# Designing a minibinder against the replication-associated protein ORF2/G2P domain-containing protein

Target sequence: MIRTKKYYTGDYLELEIYNVSPRKKIIKRAERRHESSPAQKNLNSKRSQRYFVRLCNLNFKEGDFSIDLTYDDAHLPYNREQVLKDITNYVTRVRREMKKRSSEPVKYVYVISNHAGDDTGSKARPHIHMIFGNVDRDVIEDKWKAGFSNSDKLKFDEYGITGKALYMARQGKSKRCWGSSINLEKPDPIVSDKAITKSQMERIINDPSDGLYISKLVNKNNKTRYTFTDCLVEHDGRQLALFGQDEENGGNGSGFSLLIRMRKTENCRR

Starting binder sequence: MEEKEIIIETAEYLKKELKKFDDDEKENYLEWLKSIIKELKDHKVSKKEKKRIVRKLFFIYYLFGILIKKELKEVFERLK

Modelled complex:
């Protein structure tokens, strides 16, 4: 059977479409679970990276900032726990200042690269990548006391901030490498086993650039209209090249998965 | 004044040092360094923007483990 997962991520929509055998159906439908928990997981898997990207696109907008943080020599952390404490103290200082200026609660995510000492006693200088919402740029720059920072305005394109979010996610290789404020909306999917037929999936696999067909198929069941951005086709977890596909049969879609990315039509003309 | 010239000198030094590294992202930093040198030579840059530039120069120093010139620290303290 064909399973679809729809993720509504702010002004964007992502659909995962894949074949599920009856034994792989995960009969525990009552056990809906979030895909990850803050600070307890790494970002090594494609699934975790997609969750992180969706979290970012859902919770951040134009006018928000990214900031990269590094340590000076006097403040180099001894271990992971100190890095996490430094982040907590930093965010507390940001929240305190922003409370004087705005009623909107601070939002953030972070990814830690080059972790000191947690798994191996590593002496690597850690770097922290963050995205902030509901902050002033000067505040997030001024409140980092353990070293120096590099901030930028977020730029949204037809994929949202997916490029920035993927870059950050790829830096998070060890356990407890990322986290977020507790006030973020979670990108939970709407799951269906009946939204896409096998023949519809096969048609998309054979022409994944057919945005008119894909948009018609998607918009049929949505109140809000979406414009097609792209479709990635994977076989056995590998993205297929446009002209380098194996002599796969397009017959049943077995071992294939699709990621369809779309954006709200009302925003495309502005 | 001396701030502008210290910043330009630091950016030129970092361009030279970064060429020694084999890092995928160094080209982005090299492009940025070239752009701020031109901007500082051609235009008057506000105190706020100078402060932001100096912060990013320090970030690059620590990211690549390059030795920091003390004159840049003095500029940063003056721009606070």
């Amino acid at each position: 059977m064909i399973r679809t997962k729809k993720y509504y991520t702010g002004d964007y929509l992502e659909l995962e479409i894949y074949n599920v055998s009856p034994r792989k159906k995960i009969i525990k439908r009552a056990e809906r679970r979030h895909e990850s928990s803050p600070a307890q997981k790494n970002l090594n898997s494609k699934r975790s990276q997609r969750y992180f990207v969706r979290l970012c696109n859902l919770n951040f907008k134009e006018g928000d900032f990214s900031i990269d943080l590094t340590y000076d020599d006097a403040h180099l952390p001894y271990n992971r726990e100190q890095v996490l404490k430094d982040i907590t103290n930093y965010v507390t200082r940001v929240r305190r200042e922003m409370k004087k200026r705005s009623s909107e609660p601070v939002k953030y995510v972070y990814v830690i690269s080059n972790h000191a000492g947690d798994d191996t006693g590593s002496k690597a200088r850690p770097h922290i990548h963050m995205i902030f919402g509901n902050v002033d740029r000067d505040v997030i720059e001024d409140k980092w006391k353990a070293g120096f920072s590099n901030s930028d305005k977020l730029k949204f394109d037809e994929y949202g901030i997916t490029g920035k979010a993927l870059y950050m996610a790829r830096q998070g290789k060890s356990k407890r490498c990322w986290g977020s404020s507790i006030n973020l909306e979670k990108p939970d999917p709407i799951v269906s086993d009946k939204a896409i037929t096998k023949s519809q999936m096969e048609r998309i696999i054979n022409d994944p650039s057919d945005g008119l067909y894909i948009s018609k198929l998607v918009n049929k069941n949505n109140k809000t209209r979406y414009t097609f951005t792209d479709c990635l086709v994977e076989h056995d977890g590998r993205q297929l090249a446009l002209f380098g596909q194996d002599e796969e049969n397009g017959g049943n879609g077995s071992g294939f998965s699709l990621l369809i990315r779309m954006r709200k039509t009302e925003n495309c003309r502005r | 004044m001396e701030e502008k010239e210290i910043i330009i000198e630091t950016a030129e030094y970092l361009k030279k040092e970064l060429k020694k590294f084999d890092d995928d992202e160094k080209e982005n930093y090299l492009e940025w360094l070239k752009s701020i040198i031109k901007e500082l030579k051609d235009h008057k840059v506000s105190k706020k923007e100078k402060k932001r530039i100096v912060r990013k120069l320090f970030f690059i120093y620590y990211l690549f483990g390059i030795l920091i010139k003390k004159e840049l620290k003095e500029v940063f303290e003056r721009l606070k």

All structures and binding outcomes here are computed predictions, not measurements.

## Trial 1

Problem: Determine whether Ile7Leu, in the binder's first helix, affects binding.

Solution: It doesn't appear to in the prediction. Neither isomer makes steady contact with the target, and the contacts that change elsewhere bring no net benefit. The starting design remains the parent sequence.

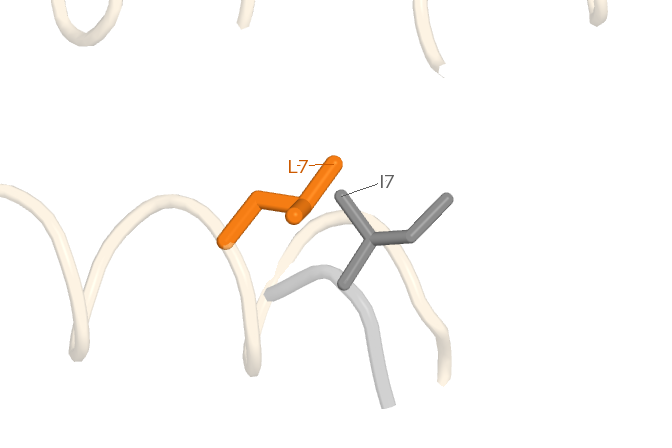
Ile7Leu, with the old side chain gray and the new one orange; target residues, otherwise blue, are too distant to draw. Dashes in these pictures mark polar contacts in a single prediction; the text counts only contacts that most of the models share.

## Trial 2

Problem: Predict the effect of Lys48Leu, in binder helix 3, on complex formation.

Solution: Complex formation is predicted to be unaffected. The substitution removes a positive charge, but neither residue holds a contact with the target. Lys48 stays.

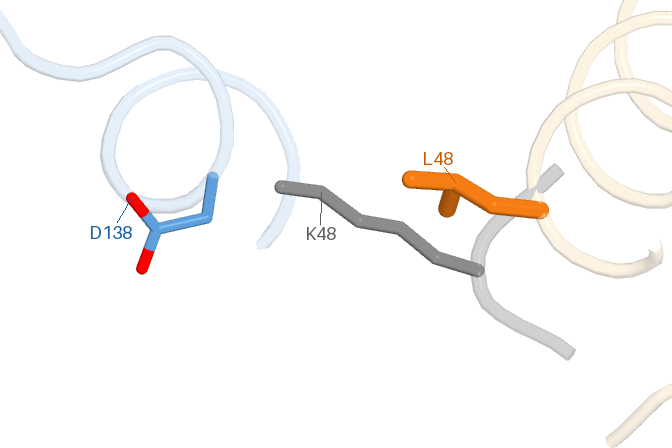
Lys48Leu beside target Asp138.

## Trial 3

Problem: Would Arg55His, in helix 3, hurt how the binder sticks?

Solution: No, no real effect is expected. The arginine forms salt bridges with target Glu141 and Asp142, whereas the shorter, mostly neutral histidine rests against target Phe148. Either the bridges contribute little or the ring contact makes up for them. Arg55 stays.

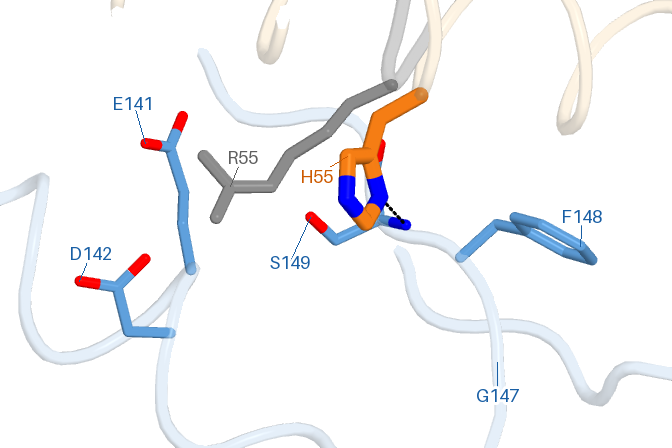
Arg55His with target Glu141, Asp142 and Phe148.

## Trial 4

Problem: Does Phe59Ser/Tyr62Arg, in binder helix 3, strengthen or weaken the complex?

Solution: It weakens the modelled complex and is discarded. In the parent sequence, Phe59 lies across target strand residues Asp68, Leu69, Thr70, Ser149 and Asn150, while Tyr62 meets target Asp72, Arg125 and Phe148. The variant cannot be placed reliably. Lost aromatic packing is a plausible cause, but this trial cannot divide the blame between the substitutions.

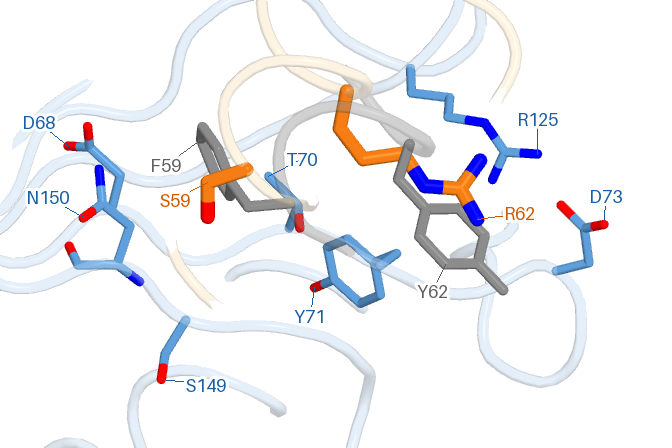
Phe59Ser/Tyr62Arg with target Asp68, Thr70, Arg125 and Asn150.

## Trial 5

Problem: Is binding enhanced by the binder's Tyr62Leu variant?

Solution: No, predicted binding is essentially unaltered. Leucine keeps the packing against target Arg125 and Phe148, trades Asp72 for Thr70, and makes a backbone hydrogen bond to Arg125. An aliphatic side chain thus seems adequate here, though the parent sequence keeps Tyr62.

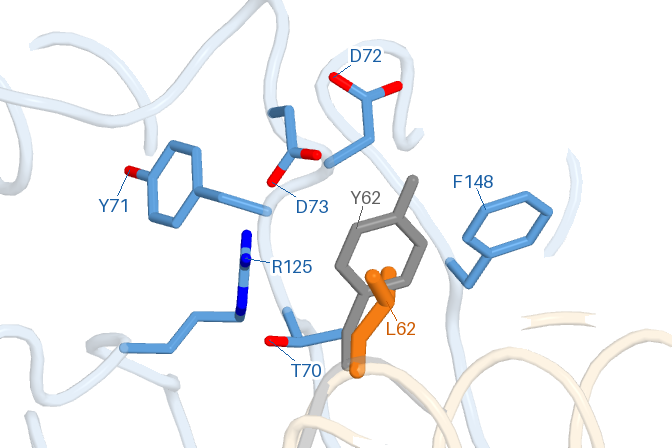
Tyr62Leu with target Thr70, Asp72, Arg125 and Phe148.

## Trial 6

Problem: Determine whether Asp24Glu, in binder helix 2, affects binding.

Solution: It seems to: predicted binding improves. Glutamate carries the same charge one methylene farther out, but neither residue touches the target steadily, so the contacts do not explain the gain. Glu24 enters the parent sequence.

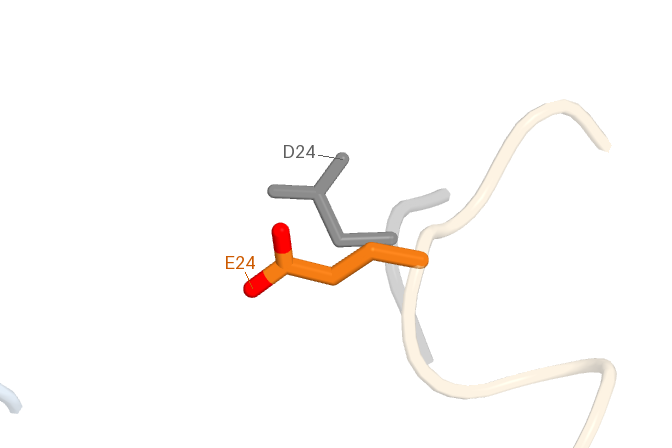
Asp24Glu, with no target residue near enough to draw.

## Trial 7

Problem: Predict the effect of the binder substitution Phe59Val on complex formation.

Solution: Complex formation is predicted to be disfavoured. Valine still reaches target Thr70, Ser149 and Asn150, but loses Asp68, Leu69 and Phe148. It is probably too small to cover this surface, and new hydrogen bonds from binder Glu25 to target histidines do not rescue the design. Phe59 stays.

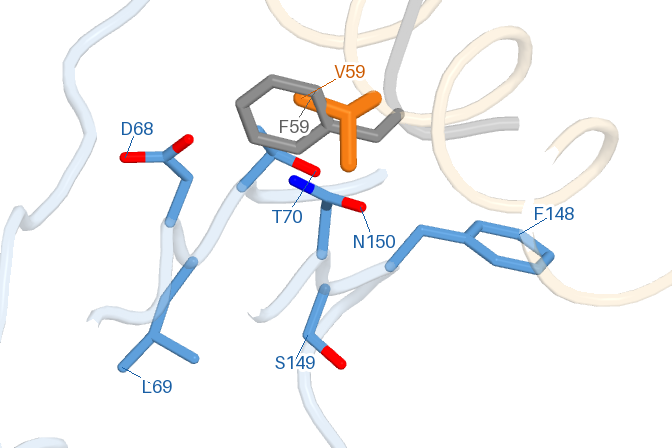
Phe59Val with target Asp68, Leu69, Thr70 and Phe148.

## Trial 8

Problem: Would Tyr29His, in helix 2, hurt how the binder sticks?

Solution: Yes, it is predicted to hurt. The tyrosine only grazes target Asn150, yet with the smaller histidine ring the binder's placement becomes uncertain. So faint a contact hardly explains the loss. Tyr29 stays.

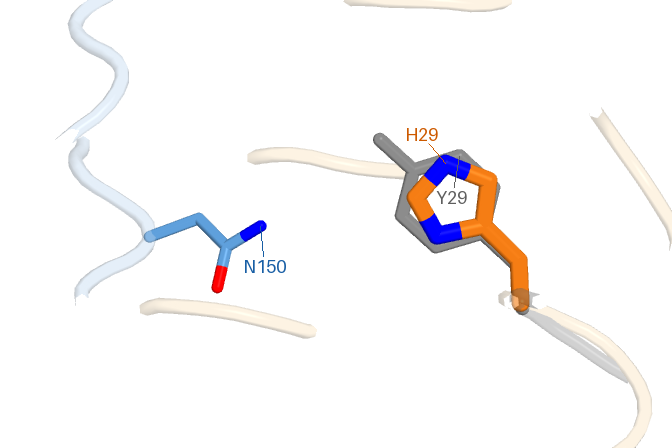
Tyr29His beside target Asn150.

## Trial 9

Problem: Does Phe58Leu, in binder helix 3, strengthen or weaken the complex?

Solution: It does neither in the prediction. Both side chains lean on target Phe148, suggesting that this hydrophobic contact needs no ring from the binder. The binder shifts, gaining contacts through its Glu25 and losing some through its Arg52 and Arg55. The parent sequence is unchanged.

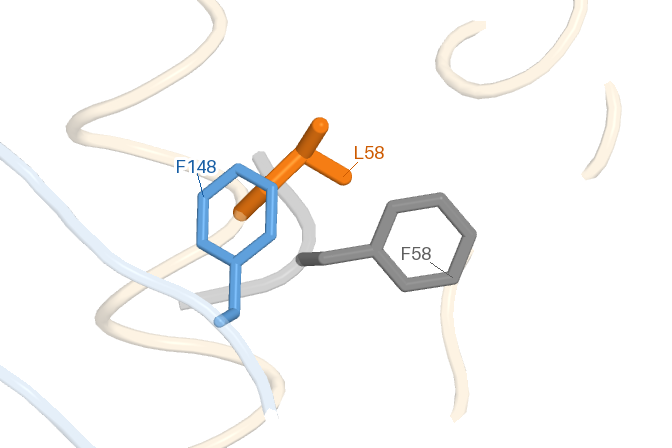
Phe58Leu beside target Phe148.

## Trial 10

Problem: Is binding enhanced by Phe64Met, in binder helix 3?

Solution: No, predicted binding is diminished. The phenylalanine has no lasting target contact, yet the variant finds no dependable docking position. The ring may support the binder's own fold, although the interface contacts cannot show this. Phe64 stays.

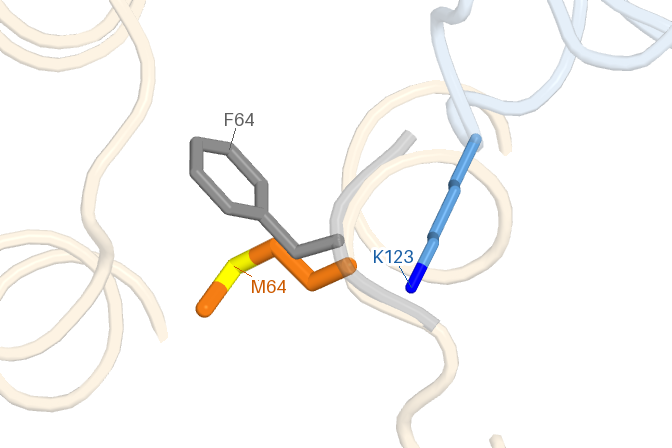
Phe64Met beside target Lys123.

## Trial 11

Problem: Determine whether the binder substitution Phe59Arg affects binding.

Solution: It seems to: predicted binding weakens greatly, and the substitution is dropped. No trustworthy bound arrangement emerges. A flexible, charged side chain is probably a poor replacement for a flat ring lying on the target's strands, even with target Asp68 nearby.

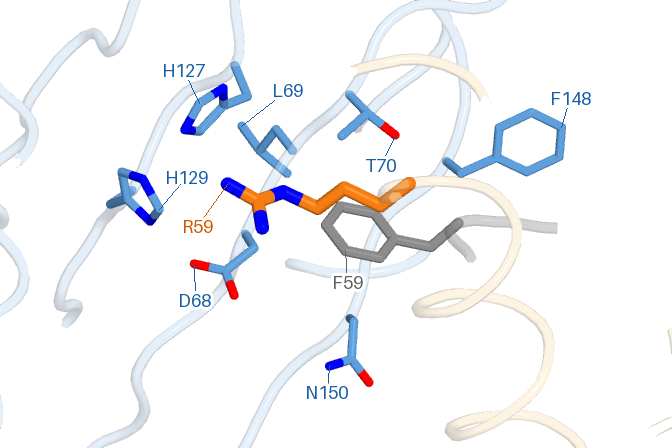
Phe59Arg with target Asp68, Thr70, His127, His129 and Phe148.

## Trial 12

Problem: Predict the effect of the binder substitution Phe59Gln on complex formation.

Solution: Complex formation is predicted to be strongly disfavoured, again with uncertain placement. Glutamine is neutral, so charge alone cannot explain the losses here. Together with valine's milder penalty, this suggests a need for both hydrophobicity and size. Phe59 stays.

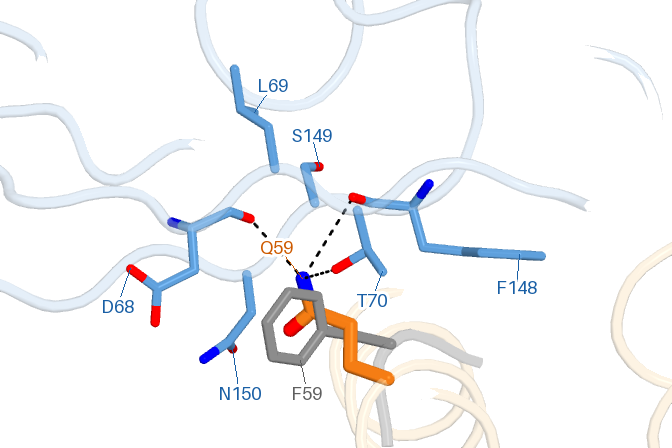
Phe59Gln with target Asp68, Thr70, Phe148 and Asn150.

## Trial 13

Problem: Would Trp32Gln, in helix 2, hurt how the binder sticks?

Solution: No, it is actually predicted to help a great deal. Tryptophan makes no steady target contact, whereas glutamine hydrogen-bonds to target Asn150 and Asp152. Its amide can both donate and accept, which likely suits this polar patch. Binder Glu25 also gains hydrogen bonds to target His127 and His129, while binder Lys56 loses one to target Asn150 and binder Phe76 leaves target Phe148. Gln32 joins the parent sequence.

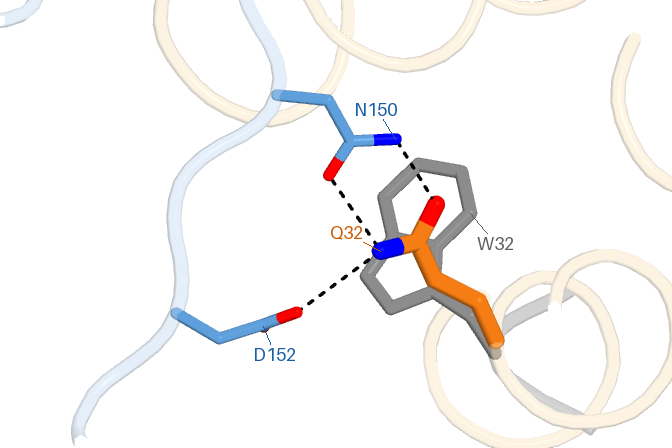
Trp32Gln with target Asn150 and Asp152, the old binder laid onto the new pose.

## Trial 14

Problem: Does the binder substitution Gln32Phe strengthen or weaken the complex?

Solution: It greatly weakens the modelled complex. Phenylalanine cannot keep the hydrogen bonds to target Asn150 and Asp152. Those from binder Glu25 to target His129 and binder Tyr29 to target Asp68 vanish too. Like tryptophan, it fails to engage the target, supporting the inference that the amide matters. Gln32 stays.

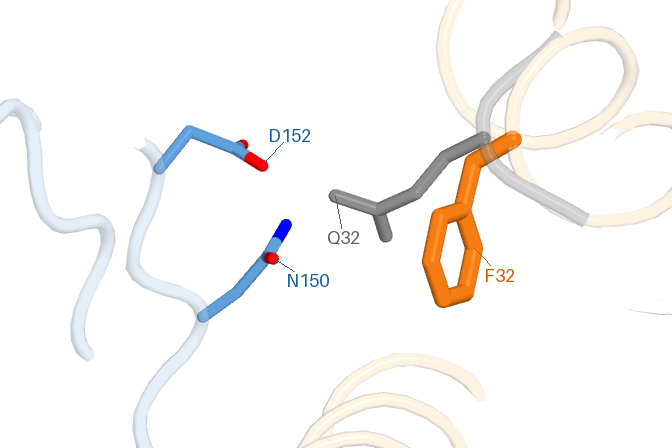
Gln32Phe with target Asn150 and Asp152.

## Trial 15

Problem: Is binding enhanced by Arg55Glu/Phe58Val, in binder helix 3?

Solution: Yes, predicted binding is enhanced. Binder position 55 exchanges its salt bridges with target Glu141 and Asp142 for a hydrogen bond to the backbone of target Ser149. The smaller Val58 still touches target Phe148, which binder Phe76 rejoins, and binder Glu25 gains a hydrogen bond to target Ser113. Neither substitution is tested alone, so the credit belongs to the pair. Both enter the parent sequence.

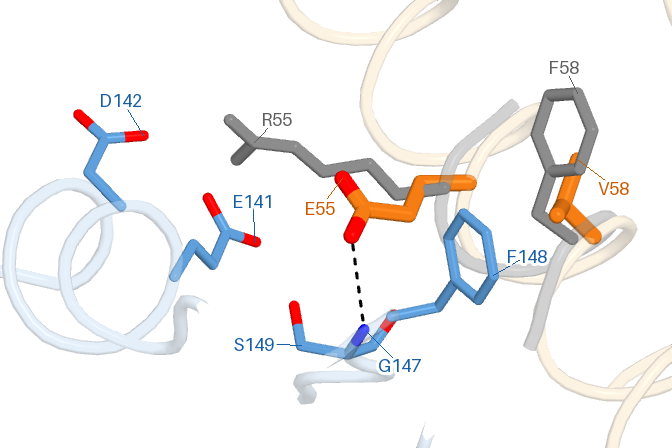
Arg55Glu/Phe58Val with target Glu141, Asp142, Phe148 and Ser149.

## Trial 16

Problem: Determine whether Lys56Val, in binder helix 3, affects binding.

Solution: It seems to: predicted binding weakens sharply. Despite lying near the like-charged target Arg137, the lysine rests against target Asn150, hydrogen-bonds to the backbone of Ser151 and forms a salt bridge with Asp152. Valine lacks both reach and charge, which probably explains why the variant has no well-defined placement. Lys56 stays.

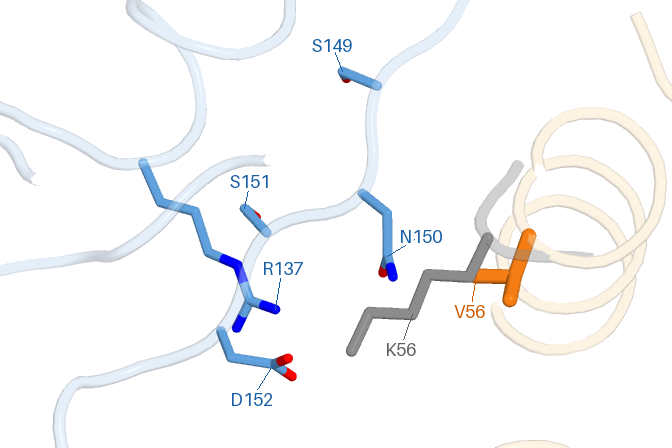
Lys56Val with target Arg137, Asn150, Ser151 and Asp152.

## What the target wants

The best design carries Asp24Glu/Trp32Gln/Arg55Glu/Phe58Val and is predicted to bind far better than the starting design.

Final binder sequence: MEEKEIIIETAEYLKKELKKFDDEEKENYLEQLKSIIKELKDHKVSKKEKKRIVEKLVFIYYLFGILIKKELKEVFERLK

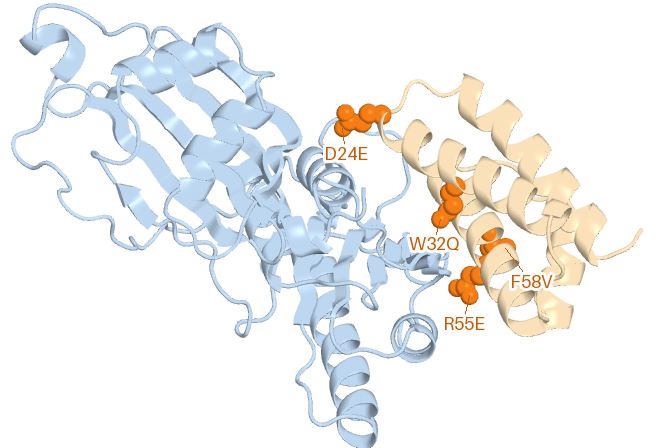
The final complex, with the target pale blue, the binder pale orange and the substituted side chains as orange spheres.

The predictions favour a large hydrophobic ring at binder position 59, spanning the target strands around Thr70 and Phe148. Nearby binder positions are more forgiving: leucine is tolerated at 58 or 62, and valine serves at 58 alongside Glu55.

They also favour polar side chains with reach. Binder Gln32 and Lys56 engage target Asn150 and Asp152, and binder Glu55 bonds to the target backbone, with no apparent need for the old salt bridges. Binder Glu25, never varied, hydrogen-bonds to target Ser113, His127, His129 and Tyr167. In the final model, binder Glu24 and Tyr29 bond to target Gln171 and Asp68, respectively.

On the binder, the predictions argue against small or polar residues at 59, bulky aromatics at 32 and valine at 56. They also discourage Tyr29His and Phe64Met, which show that a residue with little target contact can still matter.